The target is a DUF2190 family protein from Anaerolineae, possibly a single domain of it: MSERTNVSNIGVGGEYRTYKIDNSTITYDRTKTNGSAQVGLAVTFSGDETVALTADGDAVVGKLIKVEADNKATVQTDGTMTFGKGDAATTTRGSKIVGALGAASAKGYIRSVNTAVAAELGKARGRIENVATATAIVVSL

The starting binder is a nanobody (VHH): EVQLVESGGGLVQTGDSLRLSCAASGSISDDFIAAWFRQAPGKQRELVARVDRDGTLEYADFAKVRFTISRDTAKQTVYLQMSSLRPEDTAVYYCAVVDGIPQYWGQGTQVTVSS

Predicted starting complex, target first:
Amino acid sequence: MSERTNVSNIGVGGEYRTYKIDNSTITYDRTKTNGSAQVGLAVTFSGDETVALTADGDAVVGKLIKVEADNKATVQTDGTMTFGKGDAATTTRGSKIVGALGAASAKGYIRSVNTAVAAELGKARGRIENVATATAIVVSL
Amino acid sequence: EVQLVESGGGLVQTGDSLRLSCAASGSISDDFIAAWFRQAPGKQRELVARVDRDGTLEYADFAKVRFTISRDTAKQTVYLQMSSLRPEDTAVYYCAVVDGIPQYWGQGTQVTVSS
Repeated sequence: MSERTNVSNIGVGGEYRTYKIDNSTITYDRTKTNGSAQVGLAVTFSGDETVALTADGDAVVGKLIKVEADNKATVQTDGTMTFGKGDAATTTRGSKIVGALGAASAKGYIRSVNTAVAAELGKARGRIENVATATAIVVSL
Repeated sequence: EVQLVESGGGLVQTGDSLRLSCAASGSISDDFIAAWFRQAPGKQRELVARVDRDGTLEYADFAKVRFTISRDTAKQTVYLQMSSLRPEDTAVYYCAVVDGIPQYWGQGTQVTVSS
């Protein structure tokens, strides 16, 4: 049986949903693995049934898994998944998450919620399970 | 692994121009995001200019008129053309590049503008 610890394991399972892409922060590109250069990044709602990459403090809907030629995205909305850590961001095991910006103010990253900011508390969800690397964070949503 | 090589910094006089270059040493996608930041001693790092995946440009207010960011995707290089330099532009200038999930920072290049 496989080893399981909060610092070393990537969990399994999850629920997947289909949304439209915003055609701005997320684009279809058939030359990219799973249809987009943004696969693996965190997404938020940007409109009815539409997702965009997370900006700082945004609610995290899930992880972008695949984009198809019809501009539909598969998003993992529940389960254990890995996200990129925001630039200079705080990430603490056990914290809920919000969106964050990466290097060059790039969207689609995450950080721990700032509990002193009421607006973020209402948006934050999930739990940081471990800090897999300096730039990769395992989260249960 | 991608490494960023910055060049073009140095000591110049007020009113001079200077072009900074930042070249990626490994393969990155044609739609990489890039930005220049600067940090003067004792100050926080601040955005100078960025180019988004679709080519959209963003400039800090102090840079809008005097500085130009550009990207050469074939050479995997981003440039910052600085004109009409002033002593307050003295700082270490950093290049940042984002290629999907991976994020890269250069080590910085010093720009010093004398009176």

The site combines strand residues of the target, including G40, L41 and Y109, with loops at K85 to D87 and G102 to A106. The binder meets it mainly through CDR3, along with parts of the other CDRs and the framework. Residues are numbered sequentially along each chain, without an antibody numbering scheme. All structures and binding effects here are computed, and however plausible, none has been measured. Each trial makes substitutions in the parent sequence, the best design up to that point, and is compared with it.

Trial 1, V98Y in CDR3, is predicted to impair binding. The parent's valine rests against target A103 and A106, while the tyrosine variant has no reliable docked position. An aromatic ring may be too large to sit against these small loop residues.

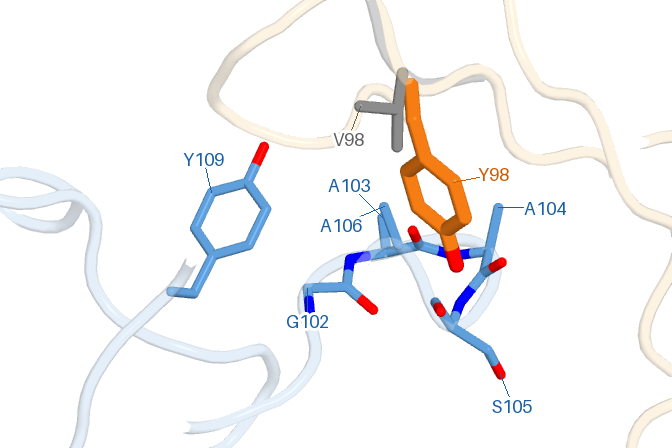
V98Y, overlaid on the parent's pose near target A103, A106 and Y109, with the old side chain gray, the new one orange and target residues blue. Dashes in these pictures mark polar contacts in a single prediction; only those that persist from model to model count as bonds in the text.

In trial 2, I101T, also in CDR3, is expected to give a weaker binder. Isoleucine lies against target G40 and L41, and its backbone hydrogen-bonds to target Y109. With threonine the complex becomes uncertain. Threonine keeps the branched shape but is smaller and polar, which probably suits this nonpolar patch poorly.

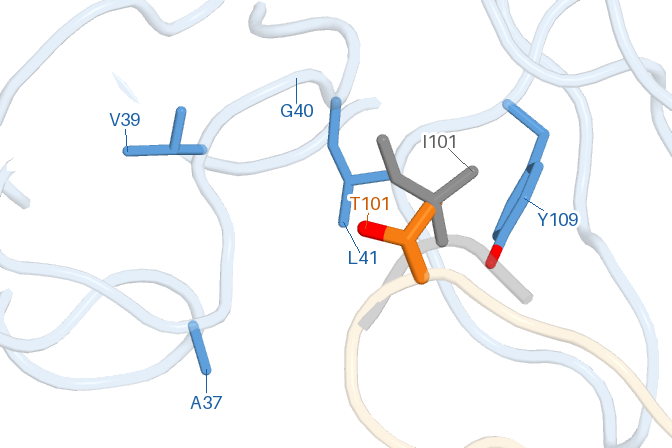
I101T beside target G40, L41 and Y109.

Trial 3 makes D31N in CDR1, which is expected to hurt. The aspartate only grazes target A37, and the variant cannot be placed with confidence. Asparagine is similar in size but neutral, so the charge may matter, though so faint a contact does not explain the result.

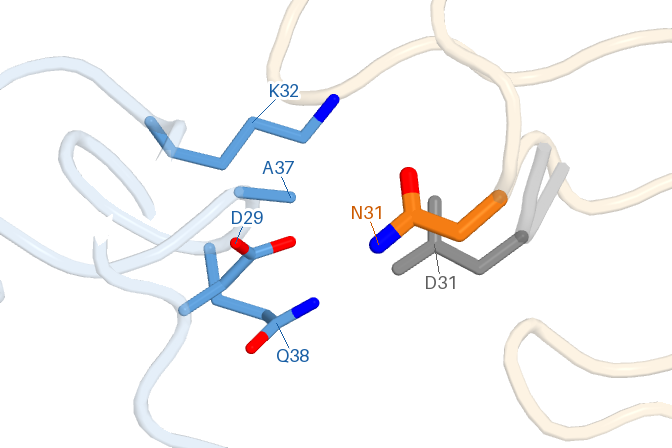
D31N near target D29, K32, A37 and Q38.

With R53F+Q103E, the trial 4 variant is predicted to bind more weakly. In the parent, R53 of CDR2 hydrogen-bonds to target T27. Q103 of CDR3 bonds to the backbone of target K85 and A103 and lies against G102, A103 and Y109. No dependable pose emerges for the variant. Neither new side chain would normally donate a hydrogen bond, so either could be responsible.

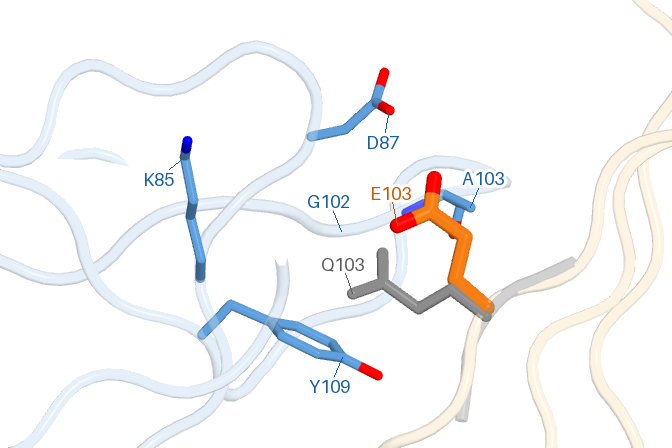
Q103E, overlaid on the parent's pose, with target K85, D87, A103 and Y109.

A34D, in CDR1, is predicted to impair binding in trial 5. The alanine just brushes target A104, and the model finds no convincing arrangement with aspartate. A charge in this nonpolar setting could be costly, or could disturb the nanobody's own fold.

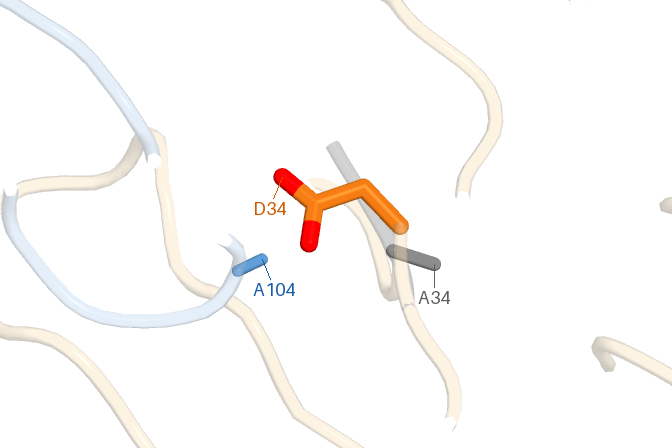
A34D, overlaid on the parent's pose, near target A104.

Trial 6 combines I101L+P102F in CDR3, and the variant is predicted to bind more tightly. Leucine covers target G40 and L41 as isoleucine does, but the backbone bond from this position to target Y109 disappears. Neither residue at binder position 102 holds a consistent contact. The contacts therefore do not explain the gain, and neither substitution can be credited alone, though replacing proline may let the loop relax. Both enter the parent sequence.

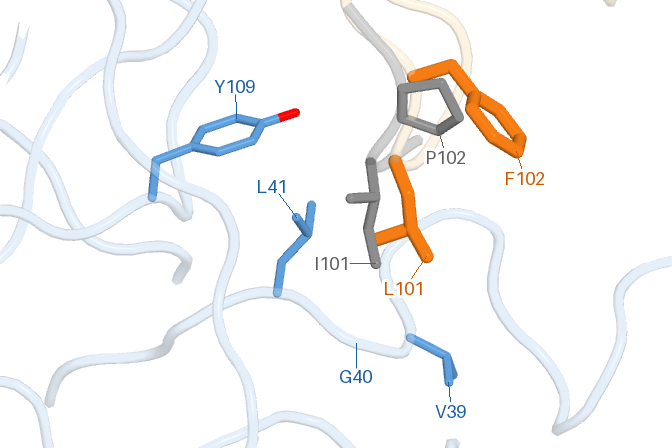
I101L+P102F with target V39, G40, L41 and Y109.

In trial 7, the CDR3 substitution Y104A is predicted to improve binding. Tyrosine and alanine alike make only glancing contact with target A103, and binder Q103 stops resting on target G102. With no new contact to account for it, the benefit may be indirect, perhaps from giving CDR3 more room. Y104A is carried forward.

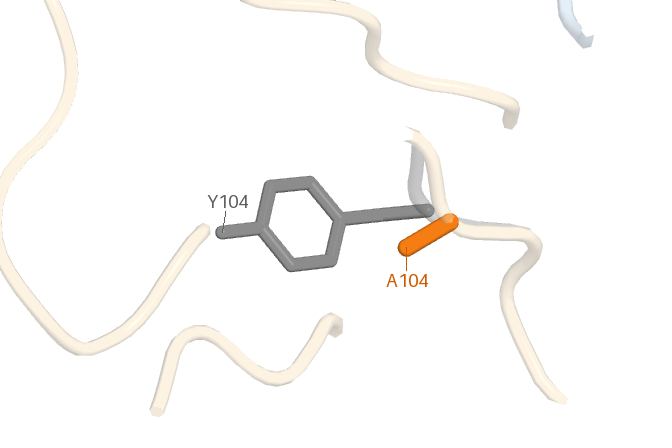
Y104A, with no target residue close enough to be drawn.

Trial 8, A96M at the base of CDR3, is expected to give a much weaker binder. The alanine's methyl group fits against target A103 and A104, whereas methionine leaves the binding mode unresolved. The target loop probably comes too close here to admit a long side chain.

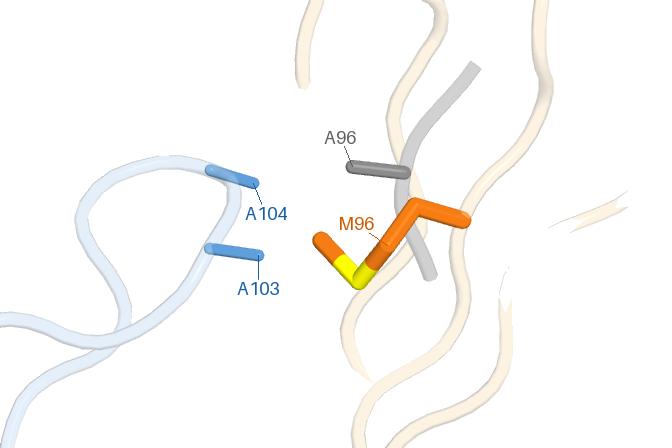
A96M beside target A103 and A104.

V98L is predicted to impair binding severely in trial 9. Valine's contacts with target A103 and A106 give way to a complex with no trustworthy pose. Leucine is just as nonpolar but reaches farther and branches differently. Together with V98Y, this suggests that size and shape are tightly constrained here.

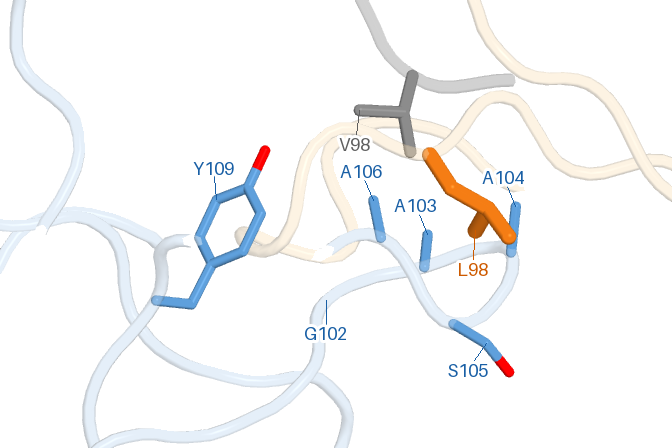
V98L, overlaid on the parent's pose, with target G102 to A106 and Y109.

Trial 10 pairs G100A+F102V in CDR3 and is expected to hurt. Alanine keeps the backbone hydrogen bond that glycine makes to target Y109. Valine lacks the phenylalanine's light touch on that tyrosine, and binder L101 comes away from target G40. These small losses may add up, but the effects of the two substitutions cannot be separated.

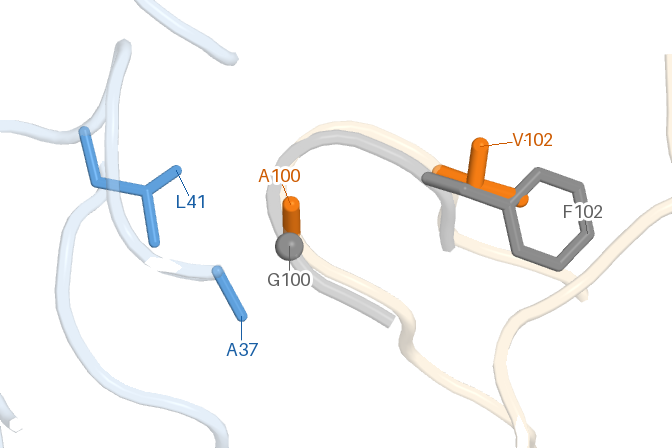
G100A+F102V near target A37 and L41.

In trial 11, G100I is expected to make a stronger binder. Glycine's backbone bond to target Y109 is replaced by an isoleucine side chain lying on target G40 and L41. The interface also shifts: binder L101 leaves G40, and binder A35 and A96 lose their packing on target A104. Meanwhile binder D31 settles against target K32 and A37, forming a salt bridge with the lysine. The gain plausibly comes from covering the nonpolar patch together with this rearrangement. G100I joins the parent sequence.

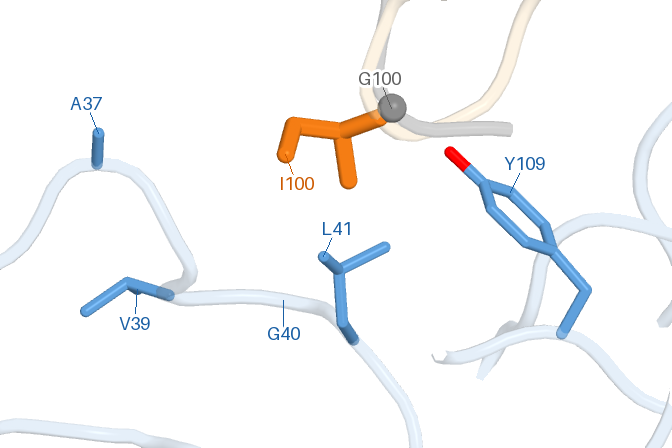
G100I, with the earlier binder overlaid on the variant's pose, near target G40, L41 and Y109.

The trial 12 variant, Q103H, is predicted to bind more weakly. In the current parent, glutamine hydrogen-bonds to the backbone of target K85, G86 and A103 and lies against G102 and A103. Histidine stays against A103 but trades those bonds for one to target D87, while binder F102 gains contact with target T135. A flexible amide seems better able than a rigid ring to reach the backbone of both target loops.

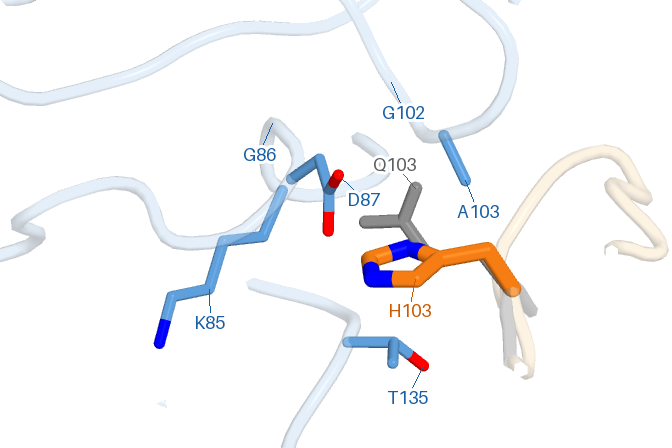
Q103H among target K85, G86, D87, G102 and A103.

Trial 13 introduces L101R, which is expected to hurt badly. The leucine now nestles against target T82, F83 and A136, with a backbone hydrogen bond to T135. Arginine yields no credible pose, probably because a long, charged side chain is ill suited to this largely nonpolar surface.

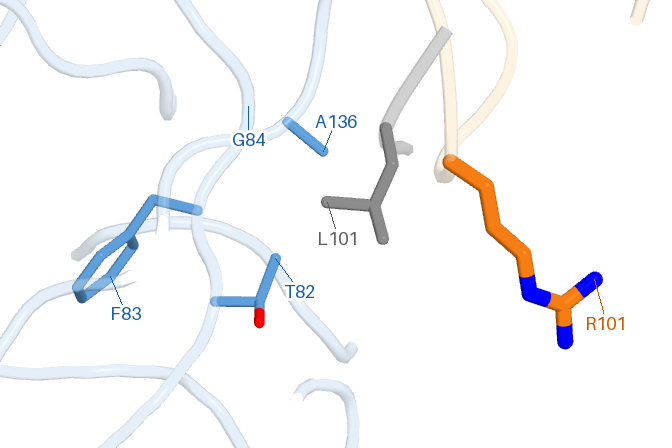
L101R with target T82, F83, G84 and A136.

With L101I, trial 14 is predicted to bind far more weakly. Isoleucine keeps the bond to target T135 and the contact with A136 but loses T82 and F83. Binder Q103 also loses its bond to target G86, although binder A96 regains target A104. Isoleucine branches nearer the backbone than leucine and apparently fills this spot less well. This is the starting residue restored, but its surroundings have changed, so the result does not settle the credit for trial 6.

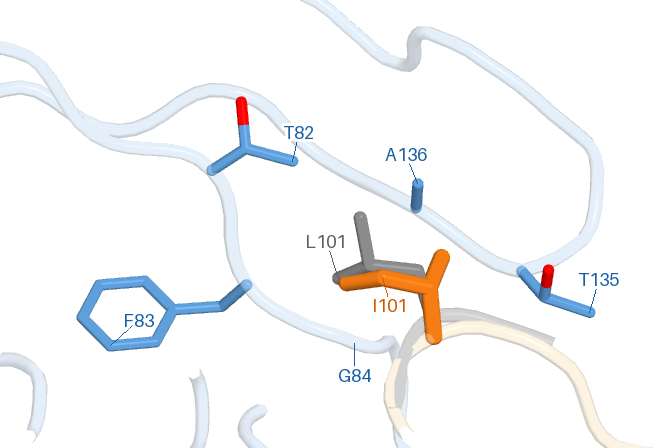
L101I with target T82, F83, T135 and A136.

In trial 15, D99F in CDR3 is predicted to leave binding about the same. Both residues hydrogen-bond to target Y109 through their backbone, and binder Q103 loses its bond to target G86. That such different side chains fare alike suggests this position contributes mainly through its main chain. The parent keeps D99.

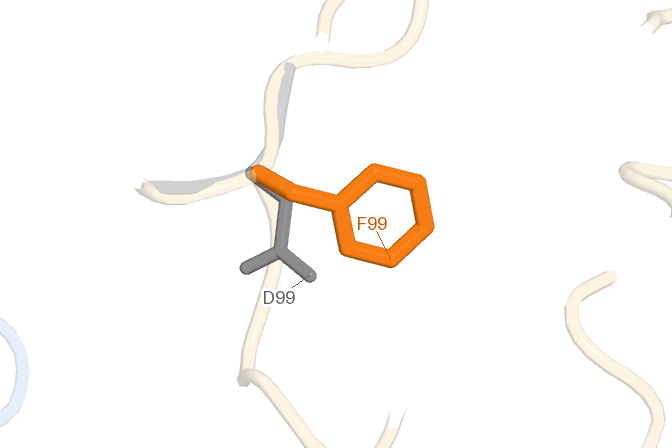
D99F, with no target residue close enough to be drawn.

R50I+D99P, in trial 16, is predicted to impair binding greatly. In the parent, R50 of CDR2 hydrogen-bonds to the backbone of target A104, and the backbone of D99 bonds to target Y109. The variant's placement is uncertain. Isoleucine cannot make arginine's bond, and proline restricts the backbone and removes its amide hydrogen, so either or both could be at fault.

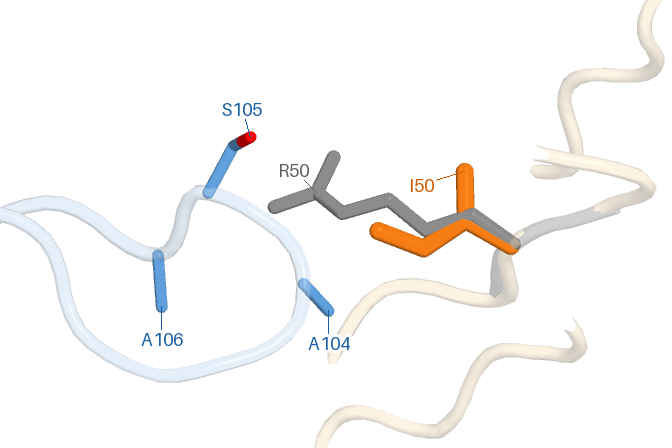
R50I, overlaid on the parent's pose, near target A104, S105 and A106.

Trial 17, D31Y+A96F, is expected to give a far weaker binder. The parent's D31 lies against target K32 and A37 and pairs with the lysine's charge, while A96 only skims target A103. The variant adopts no well-defined pose. Tyrosine cannot form the salt bridge and phenylalanine may crowd the loop. Both ideas agree with D31N and A96M, but this trial cannot tell them apart.

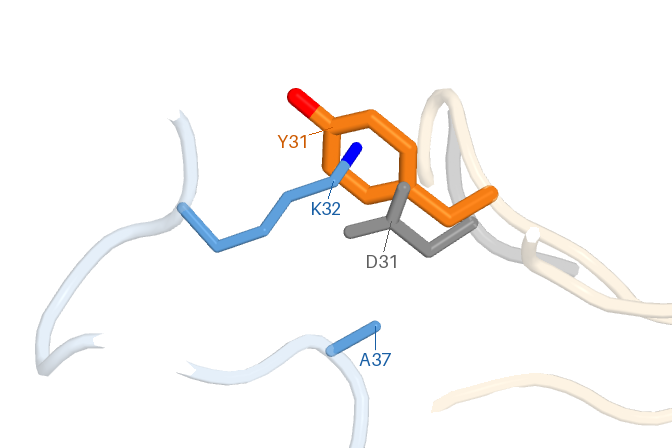
D31Y, overlaid on the parent's pose, beside target K32 and A37.

In trial 18, V98I+F102Y is predicted to bind much more weakly. Valine contacts target A103, A106 and Y109, and isoleucine keeps A103 and Y109 but loses A106. At binder position 102, both rings make only marginal contact with target T135. The loss fits the earlier intolerance of larger residues at position 98, although the added hydroxyl at 102 may share the blame.

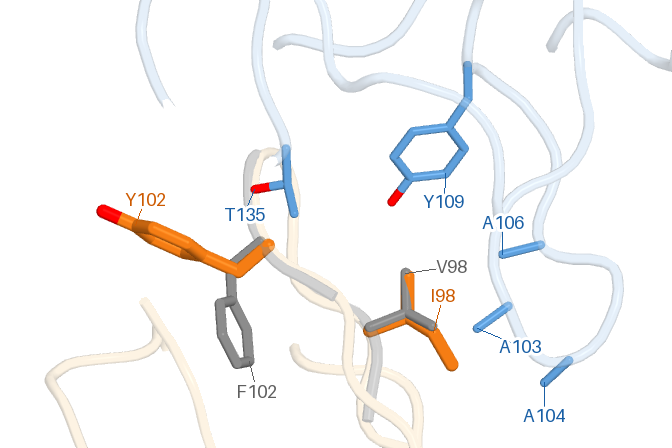
V98I+F102Y with target A103, A106, Y109 and T135.

The best design overall comes from trial 11 and carries G100I+I101L+P102F+Y104A. It is predicted to bind far more tightly than the starting nanobody, with moderate confidence in the modelled interface.

Its sequence is: EVQLVESGGGLVQTGDSLRLSCAASGSISDDFIAAWFRQAPGKQRELVARVDRDGTLEYADFAKVRFTISRDTAKQTVYLQMSSLRPEDTAVYYCAVVDILFQAWGQGTQVTVSS

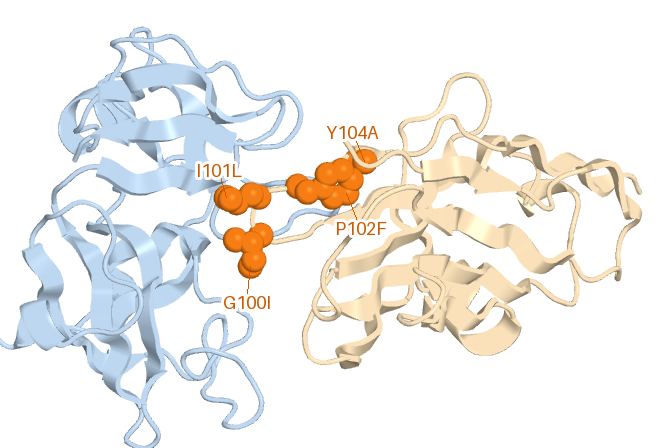
The final complex, with the target pale blue, the binder pale orange and side chains that differ from the start as orange spheres.

For this target, the predictions favor a CDR3 with closely fitted nonpolar side chains: valine at 98 against target A103, A106 and Y109, isoleucine at 100 on target G40 and L41, and leucine at 101 against target T82, F83 and A136. They favor glutamine at binder position 103 to bond with the target's loop backbones, aspartate at 31 opposite target K32, and alanine at 34, 96 and 104. Position 99 appears to need its backbone bond to target Y109 more than a particular side chain, and phenylalanine at 102 is never tested alone.

The modelled interface also rests on binder R50 bonding to target A104, R53 to target Y109 and W105 to target D87, with binder I33 and F37 against target A106 and A104. None of these is tested singly. The predictions argue against added bulk at binder positions 96 and 98, a charge at 34, a polar or charged residue at 101, and loss of the charge at 31. Even swaps among valine, leucine and isoleucine at 98 and 101 can carry a large predicted cost.